# Nanobody swaps against a Chlamydiota FeS cluster biogenesis domain

The target, an FeS cluster biogenesis domain-containing protein from Chlamydiota, presents a mixed surface of charged side chains, hydrophobic groups and glycine-rich loops. A binder must cover the greasy parts without burying polar groups that have no partner. All structures and binding effects described here are predictions, and none has been measured.

Target sequence: MSITARAAKKYLDILQEDGKPGWGIRFEERMAGCSGFEYVLDFSEKAEENDEVFVSNGIEIHVEKNMVPRLLGSEIDYVDGLQGAGFKISNPNVRSSCGCGSSHNY

Starting nanobody: EVQLQASGGGLVQAGGSLRLSCAASRSFSDFYSMGWYRQAPGKQRELVASISSINLINYPDSVKGRFAISRDNAENTVYLQMNSLKPEDTAVYYCNTRTRPDQEFWGQGTQVTVSS

The predicted pose of the binder on its target:
């Protein structure tokens, strides 16, 4: 699990704006109806007992242990481009996606 | 317990716009994800837009560039601005949220009908 330097900088800015200095990021996946799965990023004050912790560019990435096999090797990036800025996830385990880069199938 | 009230649907001609609203009965501080799904007759429910607590926004290609999700934390309301509507956008639109711990809640839905 990794986060790019630009995504880490953006996340640190978000943490400061929300008054959460030092918090990690929770990285999850959930069902997205006919699209298969989608990624969810959330604030995470600290890792829970059922989490694995990955550290990248000064950010703790908290992932529930049962999700690690599907998400391992993923990179959290931030793009500022054509039709909007946002976090983007690339996952080497993905077989297809539903177009936004945040939805996928295995 | 979370109650979600969706509104703003209706009949509109192709190329038109609508804005959907979804008011939640609880503070958005309890939610890590909010979103909109739609279901046309005979089809599976599909994601239209979602927004996470850190503003990760997802759109499928079918609506990207035409729809915009936003939220107002003070009003506990999520919006979906739908522009350049097409007949294939006709469906019942449902708002959805997920809380911590992981529970999912759905609104009753609002009908959107786009005439050609």
């Amino acid at each position: 699990m990794s986060i790019t330097a630009r995504a880490a900088k953006k996340y640190l800015d978000i943490l400061q704006e929300d008054g959460k200095p030092g918090w990690g990021i929770r990285f999850e996946e959930r069902m997205a109806g006919c699209s298969g799965f989608e990624y969810v990023l959330d604030f995470s004050e600290k890792a829970e007992e059922n989490d694995e912790v990955f550290v990248s560019n000064g950010i703790e990435i908290h992932v529930e242990k049962n999700m690690v096999p599907r998400l391992l090797g993923s990179e959290i990036d931030y793009v500022d481009g054509l039709q909007g800025a946002g976090f983007k996830i690339s996952n080497p385990n993905v077989r297809s996606s539903c177009g936004c880069g945040s939805s996928h199938n295995y | 317990e979370v109650q979600l009230q969706a509104s703003g649907g209706g009949l509109v001609q192709a190329g038109g716009s609508l804005r959907l609203s979804c008011a939640a009965s609880r503070s958005f501080s309890d939610f890590y994800s909010m979103g909109w799904y739609r279901q046309a007759p005979g089809k599976q429910r599909e994601l239209v837009a979602s927004i996470s607590s850190i503003n990760l926004i997802n759109y499928p290609d079918s609506v990207k560039g035409r729809f915009a999700i936003s939220r107002d934390n003070a009003e506990n309301t999520v919006y979906l601005q739908m522009n350049s509507l097409k007949p294939e956008d006709t469906a019942v639109y449902y708002c959805n949220t997920r809380t911590r711990p992981d529970q999912e809640f759905w609104g009753q839905g609002t009908q959107v009908t786009v005439s050609s």

Numbering runs sequentially along each chain, without an antibody scheme. Every swap is made in the nanobody, on the best design so far, called the template.

## Design 1: I54V and Y59V

Both swaps shrink CDR2 side chains. The starting nanobody has no reliable placement on the target, so Ile54 and Tyr59 have no known partners. The prediction is essentially unchanged. The variant also lacks a dependable pose, and the template stays.

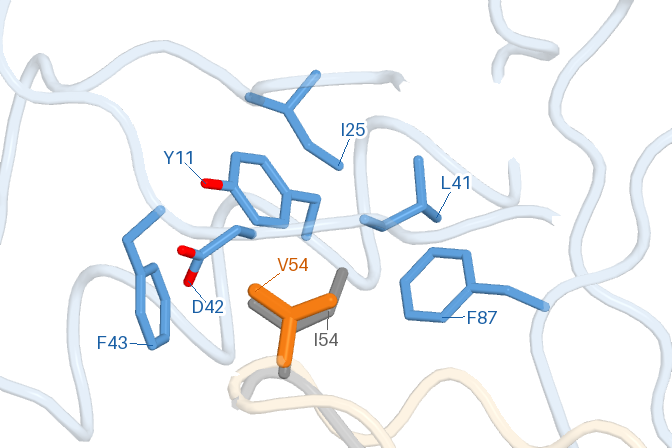
I54V near target Leu41, Phe43 and Phe87, with the old side chain gray, the new one orange and target residues blue. Only one of the repeated predictions is pictured each time, with dashes for its possible hydrogen bonds; the text counts only contacts that most of the models share.

## Design 2: S53L and R98D

Ser53 in CDR2 turns hydrophobic and Arg98 in CDR3 reverses charge, neither having assignable contacts. The design comes out behind in the prediction and is dropped. Its placement is too uncertain to show why.

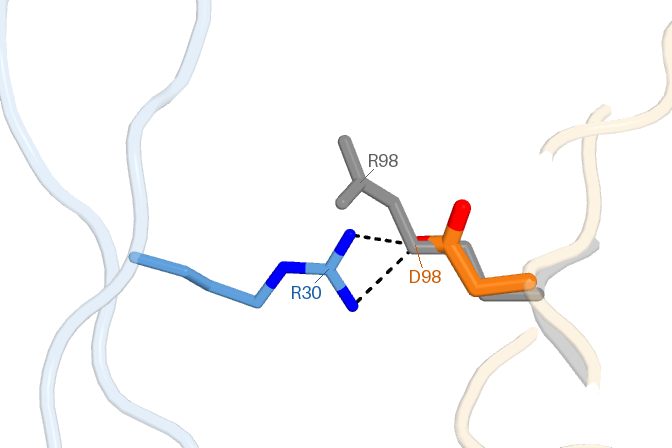
R98D near target Arg30, with the old binder laid onto the new pose.

## Design 3: S52G and S53K

Two CDR2 serines with no established partners become glycine and lysine. Predicted affinity holds level. The added flexibility and charge yield no credible binding mode, and neither swap is kept.

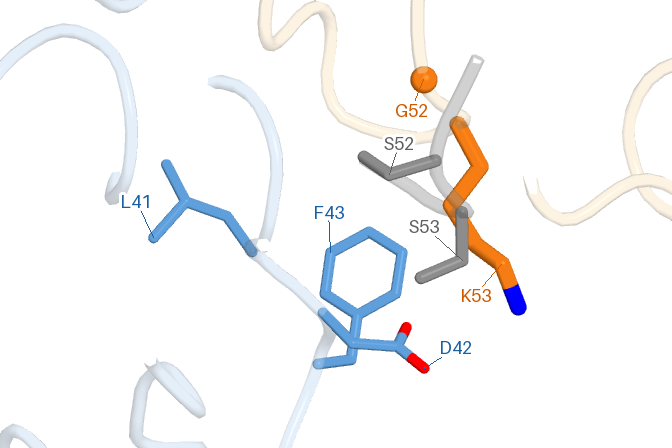
S52G and S53K near target Leu41, Asp42 and Phe43.

## Design 4: Y32W and Y59M

Tyr32 in CDR1 gains a larger ring and Tyr59 becomes a flexible methionine; what either tyrosine touches is unknown. The design scores below the template in the prediction and is discarded. No trustworthy contacts explain the loss.

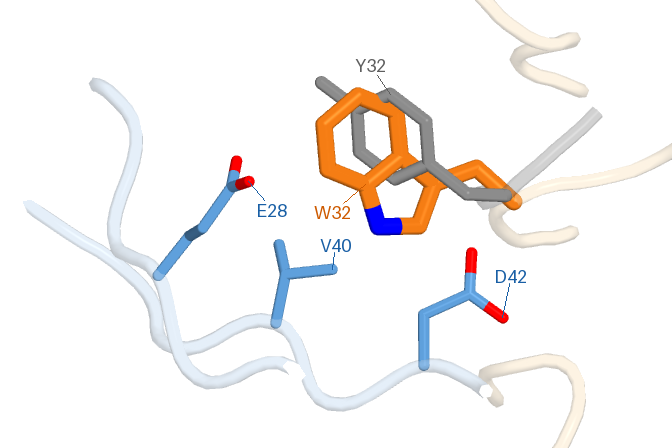
Y32W near target Glu28, Val40 and Asp42.

## Design 5: S52V and R98W

Hydrophobic side chains replace Ser52 and Arg98, both still without defined partners. Predicted affinity decreases. The pose remains unresolved, leaving the cause open, and the starting sequence is still the template.

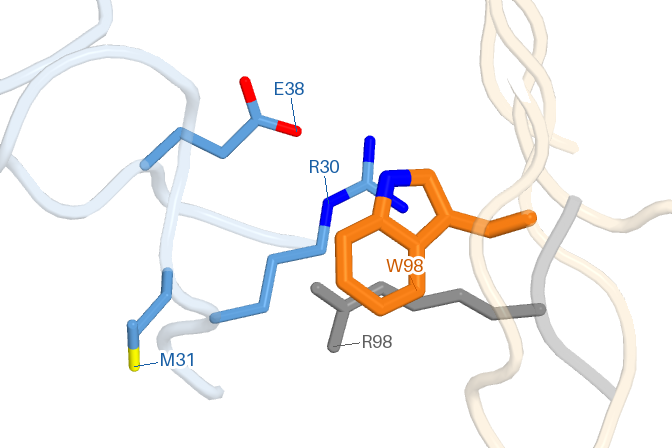
R98W near target Arg30, Met31 and Glu38.

## Design 6: Y32L and I57L

Leucine replaces Tyr32 and CDR2's Ile57, whose contacts are likewise undefined. The design comes out ahead in the prediction and becomes the template.

A credible pose now appears. Leu32 rests against target Asp42, while Leu57 lies on target Gly86 and forms a backbone hydrogen bond with target Phe87. Leucine lacks isoleucine's branch next to the backbone, which may ease this close approach, but the swaps cannot be credited separately.

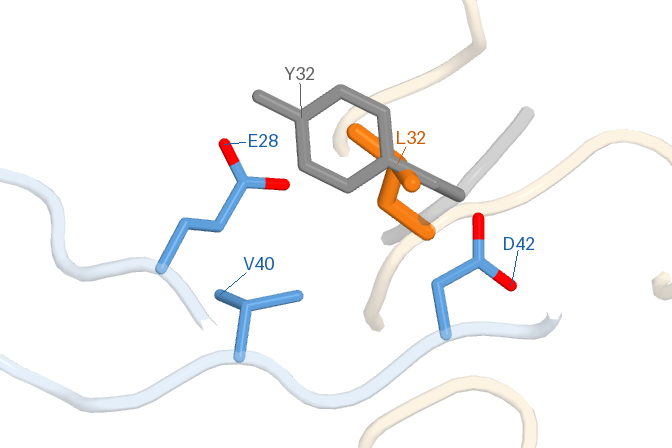
Y32L near target Glu28, Val40 and Asp42.

## Design 7: N55W, N58F and P101S

In CDR2, Asn55 bonds backbone to backbone with target Phe87, and Asn58 hydrogen-bonds to the backbone of target Tyr39. Pro101 in CDR3 has no lasting contact. With all three swapped, the modelled interface is about as good as before, so the template stays.

Trp55 keeps the backbone bond and adds packing on target Ile14 and Phe87. Phe58 meets target Gly101 and Ser102 but loses the Tyr39 bond, and Ser101 stays free. Binder Ser50 also loses its bond to target Glu38. Gains in packing may be cancelling polar losses.

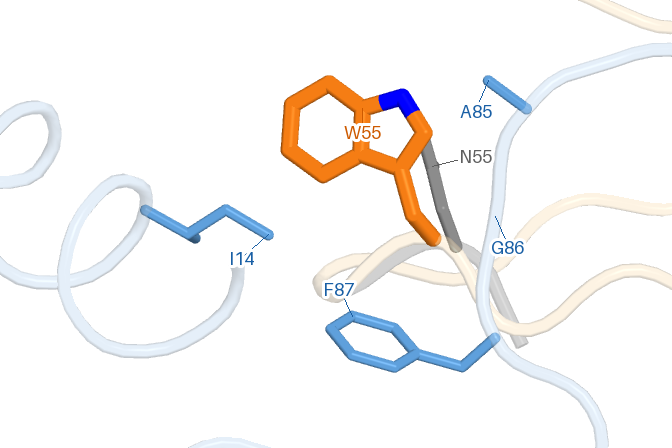
N55W near target Ile14, Gly86 and Phe87.

## Design 8: S53R, I54T and N55W

Ser53 hydrogen-bonds to target Asp42, Ile54 nestles among target Tyr11, Ile25, Leu41, Phe43 and Phe87, and Asn55 has its backbone bond. Predicted affinity increases, and all three swaps carry forward.

Arg53 forms a salt bridge with target Asp42 and leans on Phe43. Thr54 packs along target Leu41 to Phe43 and hydrogen-bonds to the Leu41 backbone, while Trp55 covers target Ile14 and Phe87. These gains apparently outweigh the hydrogen bonds lost by binder Ser50 and Ser52.

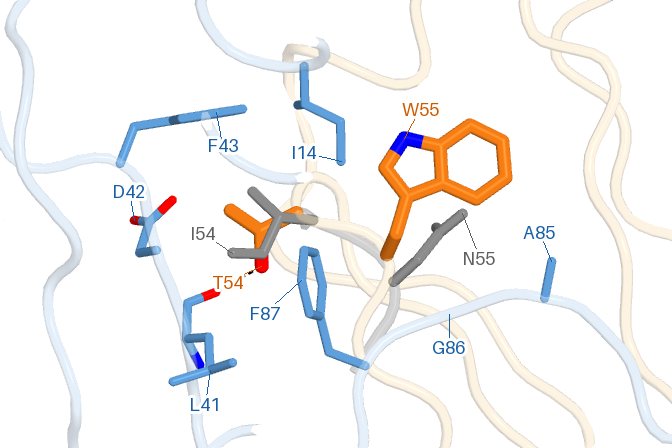
I54T and N55W near target Ile14, Leu41, Phe43 and Phe87.

## Design 9: T54I and W55N

These swaps restore the original residues while keeping Arg53. Thr54 currently bonds to the target's Leu41 backbone, and Trp55 covers its Ile14 and Phe87. The modelled interface deteriorates, and the template is retained.

Ile54 reaches target Ile25 but has no hydroxyl for the hydrogen bond. Asn55 keeps the backbone pairing without the ring's packing. Thr54 and Trp55 thus seem to contribute beyond Arg53, though their shares are unknown.

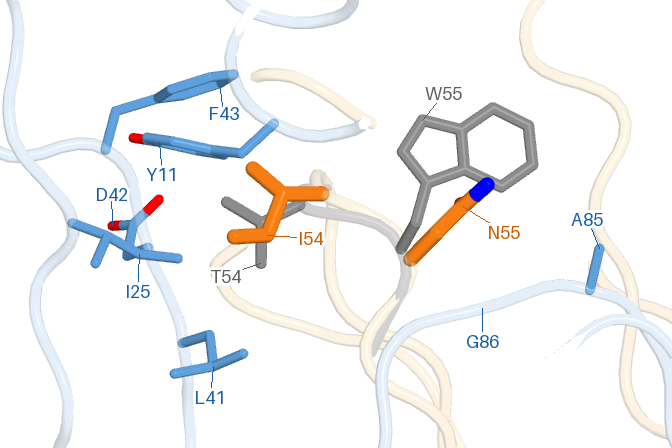
T54I and W55N near target Ile25, Leu41, Asp42 and Phe43.

## Design 10: S33V, S52N and Y59L

Ser33 in CDR1 has no persistent partner, Ser52 only grazes target Leu41, and Tyr59 hydrogen-bonds to the backbone of target Gln83. The design comes out far ahead in the prediction and takes over as template.

The pose shifts. Asn52 bonds to the target's Leu41 backbone, while Val33 and Leu59 just brush target Glu38 and Gln83, respectively. Binder Ser50 regains its bond to Glu38, and binder Leu56 and Leu57 extend onto target Lys88 and Gly84. The gain probably reflects better seating of CDR2 as a whole.

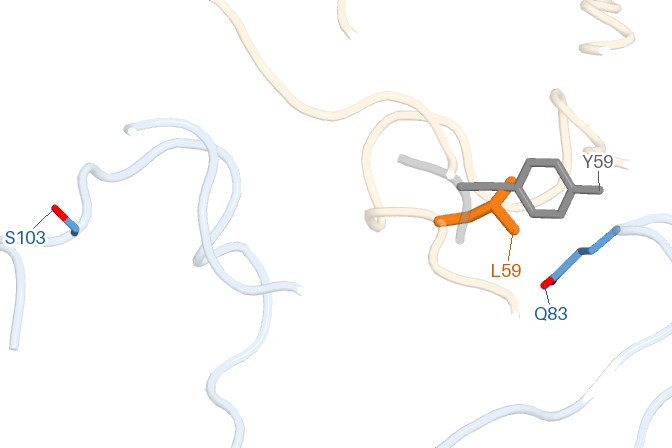
Y59L near target Gln83 and Ser103.

## Design 11: N58F, L59P and E104Y

Asn58 lies against target Glu38 and bonds to the Tyr39 backbone, Leu59 skims target Gln83, and CDR3's Glu104 forms a salt bridge with target Arg30. Predicted affinity decreases sharply, and the design is set aside.

No dependable pose remains. The swaps remove a hydrogen-bonding amide and a charge, and proline constrains the backbone; any of these could contribute.

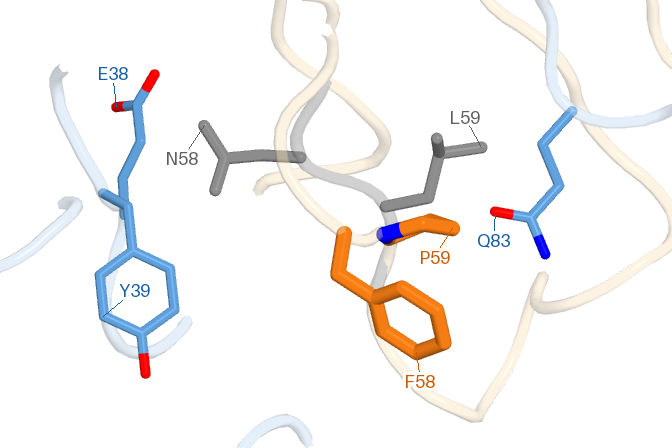
N58F and L59P near target Glu38, Tyr39 and Gln83, with the variant laid onto the earlier design's pose.

## Design 12: F28I and N58F

Phe28 in CDR1 makes no steady contact, while Asn58 engages target Glu38 and Tyr39. The design scores far below the template in the prediction and is dropped.

The pose is again lost, making the shared N58F a suspect. Yet Design 7 tolerates it, so any need for asparagine may depend on the shifted pose. F28I could also disturb the shape of CDR1.

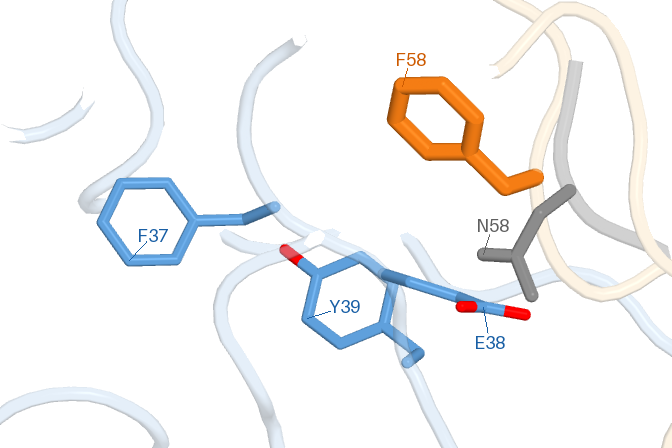
N58F near target Phe37, Glu38 and Tyr39, with the variant laid onto the earlier design's pose.

## Design 13: V33I and P101G

Val33 makes only glancing contact with target Glu38, and Pro101 has no regular partner. The modelled interface improves, and both swaps enter the template.

The longer Ile33 packs against target Glu38. Gly101 remains free but may let CDR3 rearrange: binder Arg98 trades packing on target Arg30 for a bond to the Met31 backbone. Binder Pro60 also meets target Ser102. The gain comes despite binder Arg100 approaching the like-charged target Arg26.

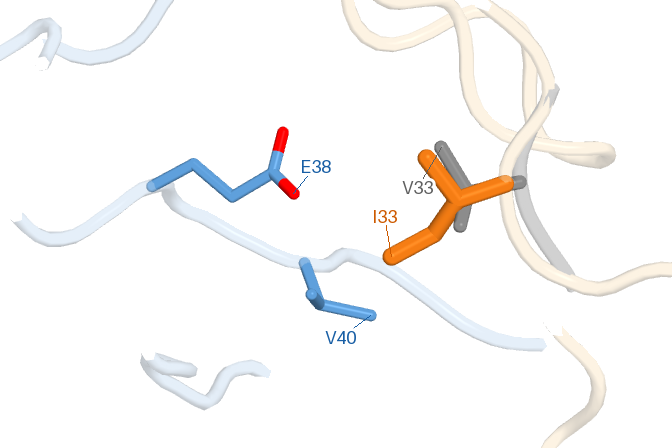
V33I near target Glu38 and Val40.

## Design 14: L32H, L57S and D102S

Leu32 sits on target Val40 and Asp42. Leu57 covers target Gly84 to Gly86 and pairs with the Phe87 backbone, and CDR3's Asp102 forms a salt bridge with target Arg30. The design falls far behind in the prediction and is not kept.

Its placement becomes unreliable. Losing the leucines' packing and the charge pair is a plausible cause, but their effects cannot be separated.

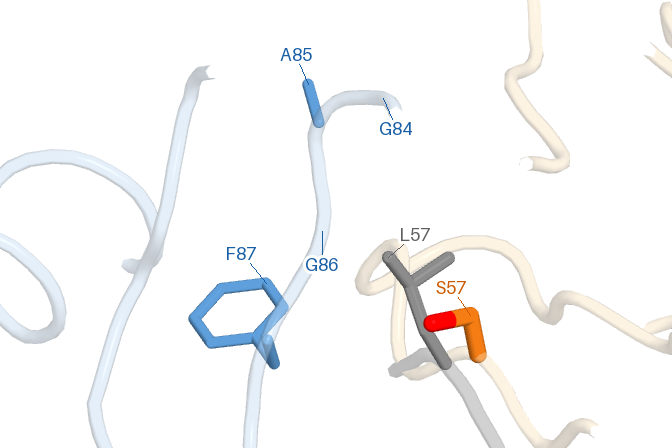
L57S near target Gly84, Ala85, Gly86 and Phe87.

## Design 15: N52T and L56I

Asn52 bonds to the target's Leu41 backbone, and Leu56 fits among target Tyr39, Val40, Leu41, Phe87, Lys88 and Ile89. Predicted affinity decreases steeply, so the template stands.

The variant has no convincing pose. Both new residues branch next to the backbone, which may crowd this close-fitting segment, and threonine may not reach the asparagine's partner.

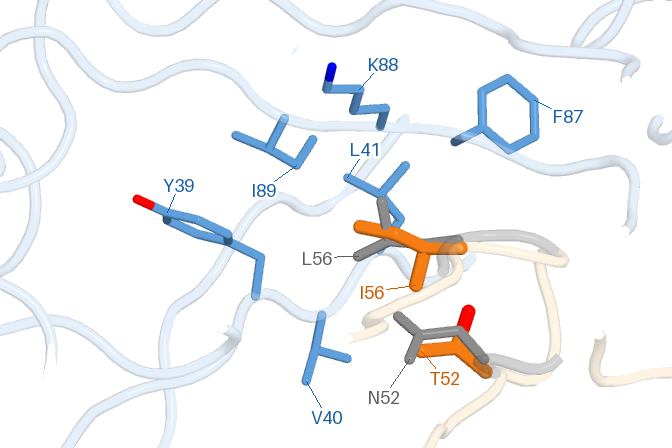
N52T and L56I near target Tyr39, Leu41, Phe87 and Ile89.

## Design 16: T54L and L57R

Thr54 bonds to the backbone of target Leu41, and Leu57 lies along target Gly84 to Phe87. The modelled interface deteriorates, and neither swap is adopted.

Leu54 spreads onto target Tyr11, Ile25 and Phe87 but forfeits the hydrogen bond. Arg57 bonds to the target's Ala85 backbone, losing the leucine's packing and Phe87 pairing. Binder Trp55 and Leu47 also lose their packing. Wider hydrophobic contact at position 54 apparently does not offset these losses.

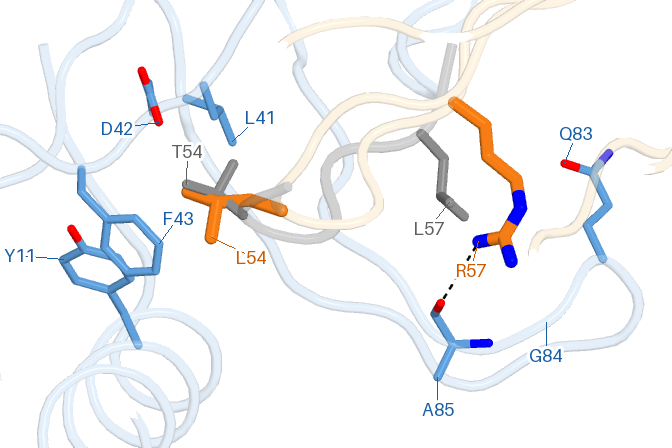
T54L and L57R near target Tyr11, Leu41, Phe43 and Ala85.

## What this target wants

Design 13 is the best overall, with a confidently modelled interface and a prediction far above the starting nanobody's. It carries Y32L, S33I, S52N, S53R, I54T, N55W, I57L, Y59L and P101G.

Final nanobody: EVQLQASGGGLVQAGGSLRLSCAASRSFSDFLIMGWYRQAPGKQRELVASINRTWLLNLPDSVKGRFAISRDNAENTVYLQMNSLKPEDTAVYYCNTRTRGDQEFWGQGTQVTVSS

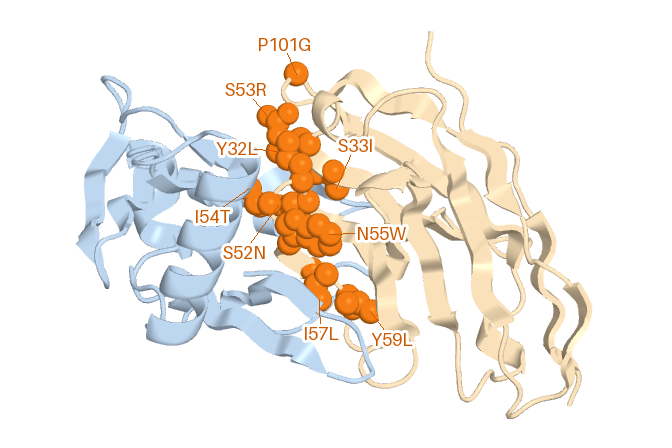
The final complex, with the target pale blue, the binder pale orange and side chains that differ from the start as orange spheres.

The predictions favor an interface carried by CDR2, although every preference comes from combined swaps. Polar Asn52, Thr54 and Asn58 satisfy the target backbone at Leu41 and Tyr39. Hydrophobic Trp55 covers target Ile14 and Phe87, Leu56 fits between the target's strands, and Leu57 lies over its Gly84 to Gly86 stretch.

Around this core, the models favor aliphatic side chains at binder positions 32 and 33, and complementary charges. Binder Arg53 pairs with target Asp42, Arg98 with target Glu38, Arg100 with target Glu28 and Asp42, and Asp102 with target Arg30.

The predictions disfavor designs that trade the hydrogen bonds at positions 54 or 58 for hydrophobic bulk, put polar or charged residues at 57, add branching next to the backbone at 52 and 56 together, or remove the acidic partners of target Arg30.